Target, a Panacea domain-containing protein (antitoxin SocA-like) from an unclassified Thermoproteota archaeon: MARDADLSLLISTIYFSKGEIKGRKRLQKTVCILKYAHNIPFDFNFRPYFYGPYSEQLADAMNVLEAVGLVVEVEDPLPSGIIQYDYFLTKKGDKVAEDIVSKRVHDKNLLSTLKTAVAKISSLETSDLVVMAKSVIQ

Starting nanobody: QVQLVESGGGLVQAEGSLRLSCLVSGDTSNVIFIGWYRQAPGKQREFVARITHIGVIKYADSVRGRFTISKDNSKKTLYLQMGSLQPEDTAVYYCRLQLYDYYWGQGTQVTVSS

Predicted starting complex, target first:
Amino acid sequence: MARDADLSLLISTIYFSKGEIKGRKRLQKTVCILKYAHNIPFDFNFRPYFYGPYSEQLADAMNVLEAVGLVVEVEDPLPSGIIQYDYFLTKKGDKVAEDIVSKRVHDKNLLSTLKTAVAKISSLETSDLVVMAKSVIQ
Amino acid sequence: QVQLVESGGGLVQAEGSLRLSCLVSGDTSNVIFIGWYRQAPGKQREFVARITHIGVIKYADSVRGRFTISKDNSKKTLYLQMGSLQPEDTAVYYCRLQLYDYYWGQGTQVTVSS
């Protein structure tokens, strides 16, 4: 039950991010901030690490979304030579997200709160999100 | 299989304009995005612009406001309208189609003279 709600919230998060999240680090910090600063009811446990909070449960949930064809992880070679891994909703994932948002899988207030919070987070650099995530799990 | 064929490159004066085309053939089911990348001599290939399957467009900061990406699904063609061209825009321009795997075209040369 909580696992299904987590997957629905994750898909909605990516959907409100215009169907993509650039980087695994950005995903982790985004969901951490949504959970602790915006009271989005993710059931993921975040542990403090030197480079910011991390949840293995969130990583596993993303693997599930990939396995069922709702999300794809795409290699994004950066100018520095480092390979970043970006998440995109597939066409199937986009349709599932539209159904969730339009057909009341979650409370209307919750989805509105999520949409607004995602919009704020999306305007910030990943480095700012790392700082914020460290702050909110204290 | 998917094939991508770029055209429209050439020599153009600084401040000039050029329109690139990328003709797409083959199975494009499950496209994630299609876009343009470029590679100047001695440099790594860099992102220029892309359109996702839901129509979300992104540009590299260096081209924002000068380049416009678009597509015509009936002609299976991706376009890059390049304006206010500068010598630093000189590069081979490549079309990229992203599925779970990816495809590159052969590239088209763009040379901007000062």

The site centred on the target's strand residues V72, V74 and F88, flanked by charged E20 and K22 and by T90, which leads into a helix bearing K91 and D94. Numbering is sequential along each chain, and all swaps were in the nanobody. Every structure and outcome here is a computed prediction, not a measurement.

The first variant was T28D+I32L+R50K. In CDR1, T28 grazed the target's K91 and I32 lay against V72, F88 and T90, while R50 in CDR2 formed a salt bridge with E20 and leaned on F88. Predicted affinity fell sharply from the starting design, leaving no reliable pose. Leucine branches differently from isoleucine and lysine lacks arginine's flat guanidinium, so even these conservative swaps may have spoiled the fit, though none was isolated.

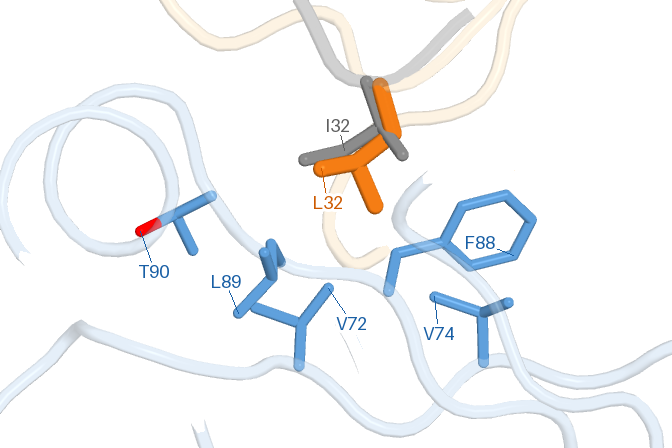
The I32L swap beside V72, F88 and T90, with the old side chain gray, the new one orange and target residues blue. Each close-up shows one of several predicted models, with close polar atoms joined by dashes; a bond that most other predictions lack is treated as absent in the text.

I32Q+K58Y changed the same isoleucine along with K58 in CDR2, which sat near the like charge of the target's K22. Computed binding went far down, and the complex could not be placed with confidence. A polar amide against V72 and F88 may have cost more than any relief of repulsion.

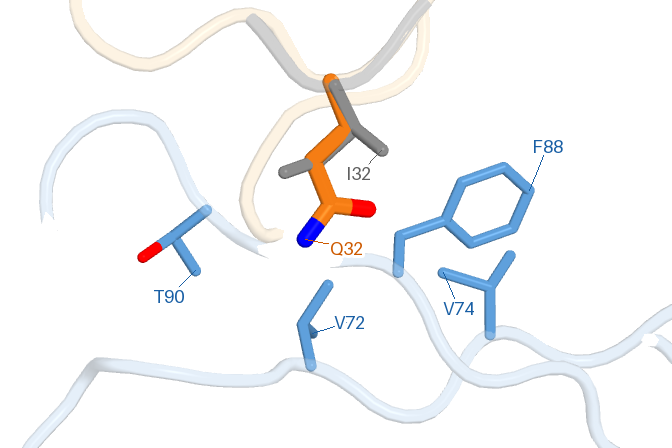
I32Q near V72, F88 and T90, laid onto the earlier design's pose.

Next came N30D+H53F. N30 only brushed K91, whereas H53 in CDR2 hydrogen-bonded to the target's L89 backbone and rested on K91 and D94. The pair was predicted to be beneficial and became the running best. F53 gave up the hydrogen bond but packed against T90, K91 and D94, and D30 still just brushed K91. The ring may have covered the nonpolar parts of those side chains better, although the new negative charge near K91 could also have helped.

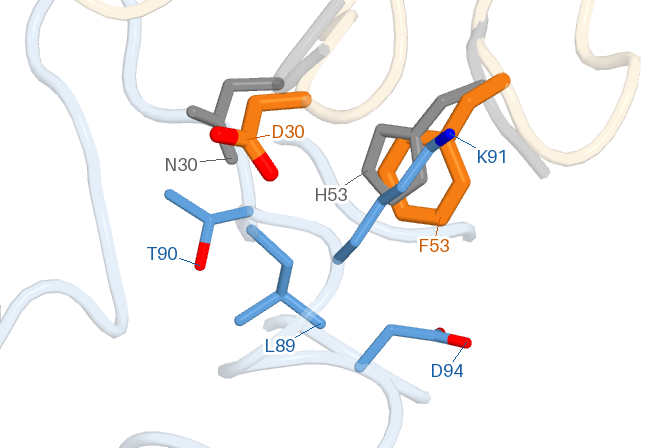
H53F and N30D with the target's L89, T90, K91 and D94.

I32V+F33L+F53S altered I32, the new F53, and F33, the CDR1 ring lying on V74 and F88. The predicted effect was strongly negative, with no trustworthy pose. Each swap shrank a packing side chain, probably leaving gaps across the interface.

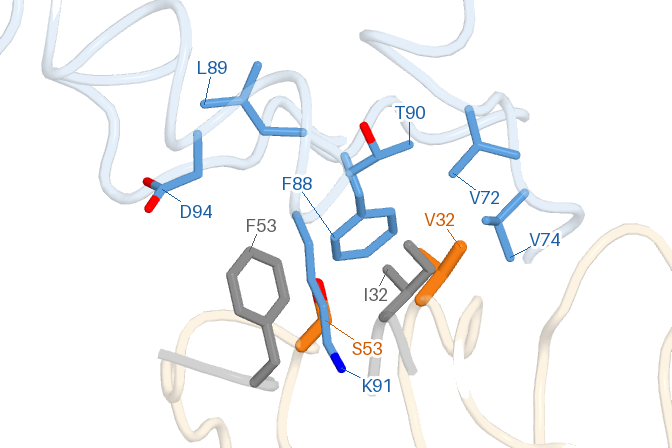
I32V and F53S with V72, F88, T90, K91 and D94.

S29V replaced a CDR1 serine whose backbone hydrogen-bonded to the target's K91. By the model, this variant was less likely to bind than the running best. V29 kept no stable contact with the target. Since the lost bond came from the backbone, the branched valine may have acted by shifting the loop.

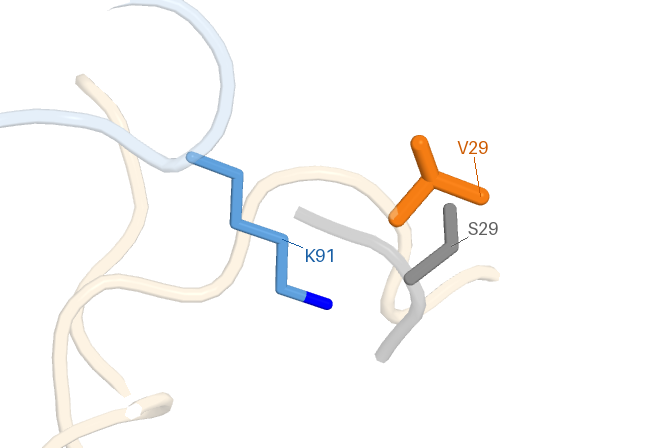
S29V beside the target's K91.

Q98E changed a CDR3 glutamine that rested on V74. Predicted affinity dropped steeply, and no dependable pose emerged. Glutamate is almost the same shape, so charge was the likely cause: a carboxylate is costly to bury against valine, and the site also includes acidic E75, D76 and D86.

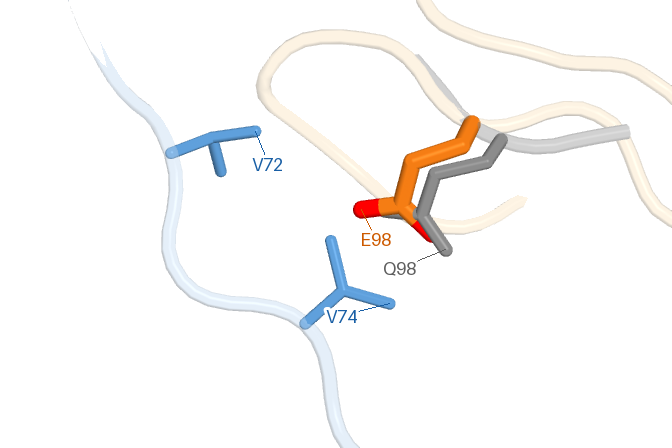
Q98E with the target's V72 and V74.

In D30A+F33L+F53I, the old residues were the aspartate at the edge of K91, the ring on V74 and F88, and the ring on T90, K91 and D94. The combination was predicted to be highly deleterious, and its placement was uncertain. Both replacements for the rings were hydrophobic, hinting that size or flatness mattered too, though the lost aspartate may have contributed.

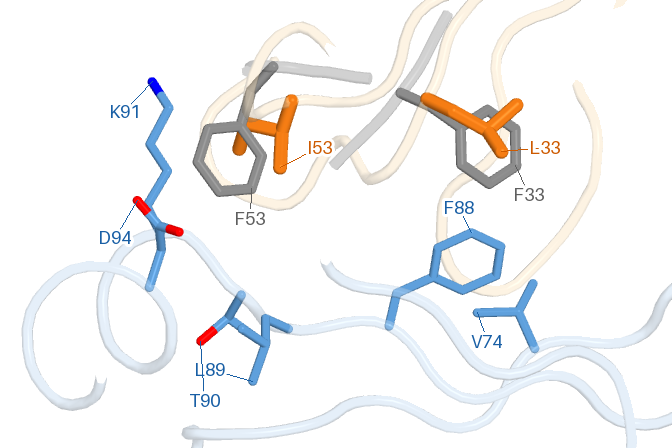
F53I and F33L with V74, F88, T90, K91 and D94.

R50V+T52K+F53E rewrote much of CDR2: the arginine paired with E20, a threonine lightly touching E20 and F88, and the ring against the helix. Computed binding went down heavily, without a credible pose. Valine cannot form the salt bridge, and glutamate at 53 would bring a like charge toward D94; either could have hurt.

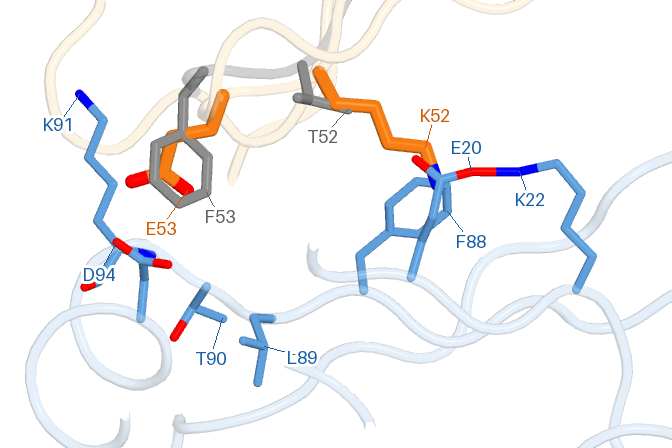
F53E and T52K near E20, F88, K91 and D94, laid onto the earlier design's pose.

V31D+F33V+R50W combined a swap at V31, which skimmed K91, with swaps at F33 and R50, both of which lay on F88. The model rated it much less likely to bind and settled on no clear pose. Any attraction between D31 and K91 was presumably outweighed by losing the ring at 33 or the salt bridge to E20.

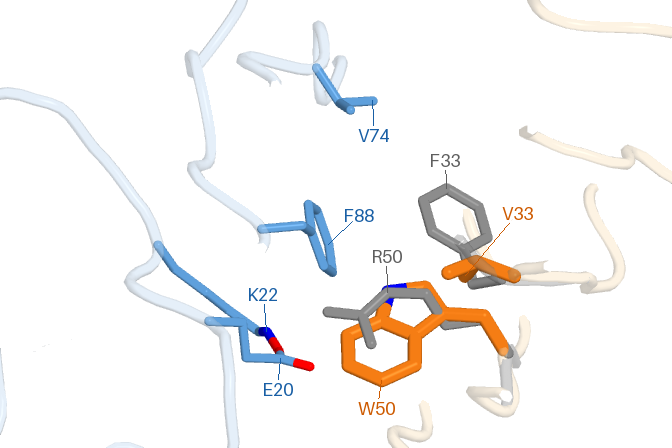
R50W and F33V near E20, K22, V74 and F88, laid onto the earlier design's pose.

F53T changed only the ring that covered T90, K91 and D94. The predicted effect was large and negative, and the pose became unreliable. This isolated position 53, where a small polar side chain probably could not span the surface that phenylalanine had covered.

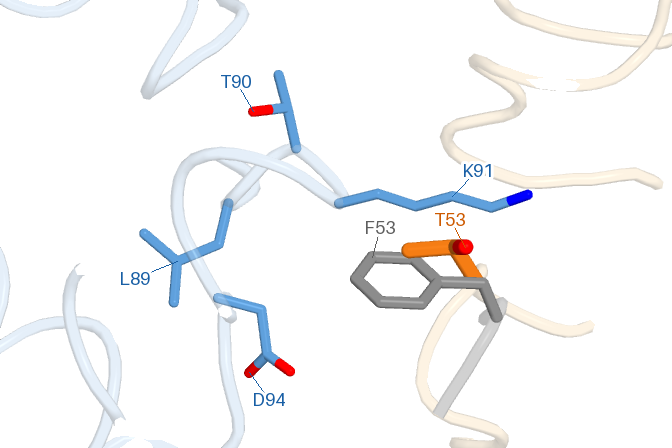
F53T with the target's L89, T90, K91 and D94.

V31A+I54T involved two peripheral residues, V31 near K91 and I54 in glancing contact with K18 and D94. Predicted affinity fell a long way, with no convincing pose. Both swaps removed nonpolar bulk, but such light contacts do not explain so large a drop.

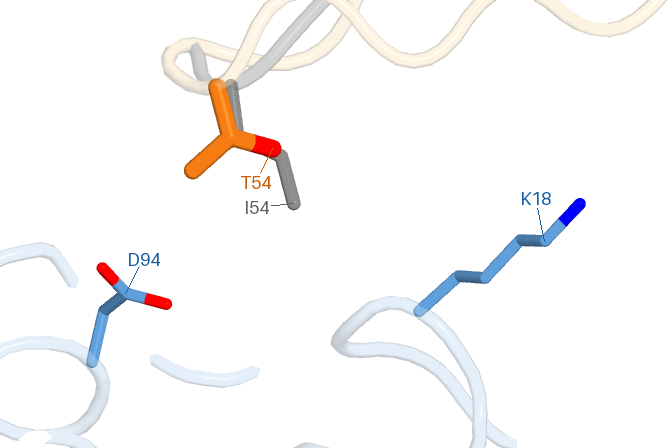
I54T beside the target's K18 and D94.

V31Y+I54L+Y100F revisited those two positions and added Y100, a CDR3 residue with no lasting target contact. Computed binding went up, making this the running best. Y31 now packed against K91, F100 settled onto V72 and T90, and L54 lightly touched K18, G19 and D94. A ring can lie along a lysine's aliphatic stem, and dropping the hydroxyl at 100 may have eased the approach to V72, but the credit cannot be divided among the swaps.

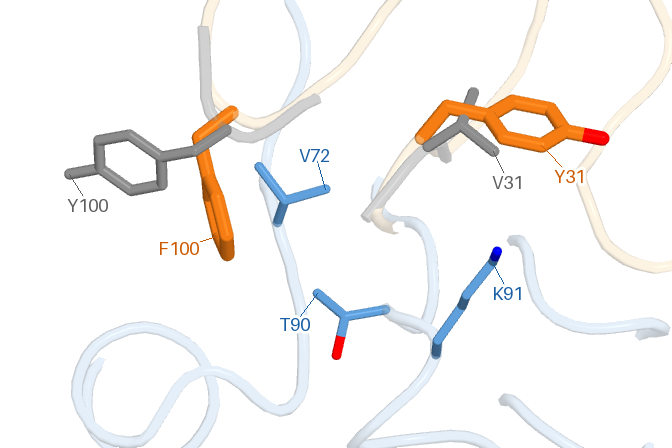
Y100F and V31Y with the target's V72, T90 and K91.

T52V+F53M+F100I altered T52, by now packed against F88, together with F53 on the helix and F100 on V72 and T90. This was predicted to be severely deleterious, and no pose was well supported. All the replacements were nonpolar, again suggesting that hydrophobicity alone was not enough.

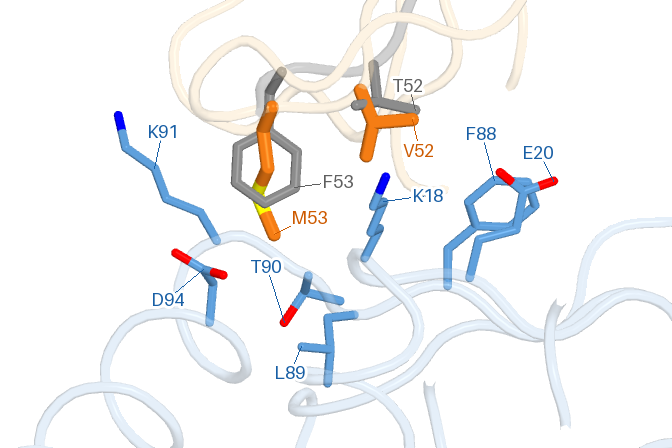
F53M and T52V with E20, F88, T90, K91 and D94.

Y31W+T52A+K58E changed the residues lying against K91, F88 and K22, respectively. Predicted affinity fell markedly, and the model could not place the nanobody securely. Glutamate might have complemented K22, but it could also have been repelled by E20. The bulkier tryptophan or the trimmed side chain at 52 may equally have been responsible.

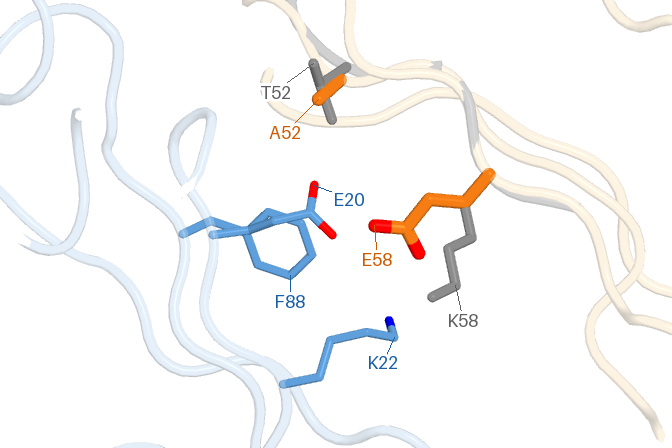
K58E and T52A near E20, K22 and F88, laid onto the earlier design's pose.

Y102P replaced a CDR3 tyrosine that made no persistent contact with the target. The predicted effect was positive, and the swap was kept. P102 made no steady contact either; elsewhere, F100 lost its packing on T90 and K58 again sat close to the like charge of K22. These contacts do not explain the gain, though proline may have stiffened the loop.

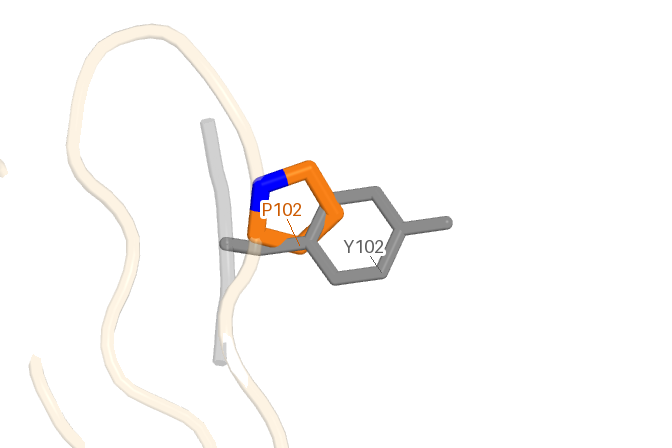
Y102P, with no target residue close enough to be drawn.

That variant was the best overall, carrying N30D+V31Y+H53F+I54L+Y100F+Y102P. Its predicted binding was far better than the starting design's, with moderate confidence in the modelled interface.

Final nanobody: QVQLVESGGGLVQAEGSLRLSCLVSGDTSDYIFIGWYRQAPGKQREFVARITFLGVIKYADSVRGRFTISKDNSKKTLYLQMGSLQPEDTAVYYCRLQLFDPYWGQGTQVTVSS

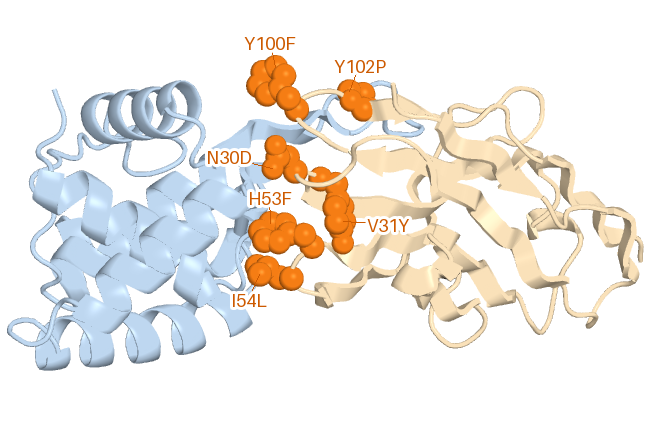
The whole final complex, with the target pale blue, the binder pale orange and side chains that differ from the start as orange spheres.

For this target, the predictions favored close nonpolar packing over V72, V74 and F88, supplied by the binder's I32, F33 and T52, with an uncharged Q98 against V74. They favored a phenylalanine at 53 across the target's L89, T90, K91 and D94, and serine at 29, whose backbone bonded to K91. Around this core, the binder's R50 paired with E20, R96 hydrogen-bonded to the E75 backbone, framework Y37 packed on P77, and Y31 lay along K91. Proline at 102 helped without a steady contact.

The clearest things to avoid, each tested alone, were threonine at 53, a negative charge at 98 and valine at 29. Variants that replaced I32, F33, R50 or T52 also fared much worse in the model, even with conservative swaps. Those always carried other changes, so keeping these residues is prudent, though their individual importance was not established.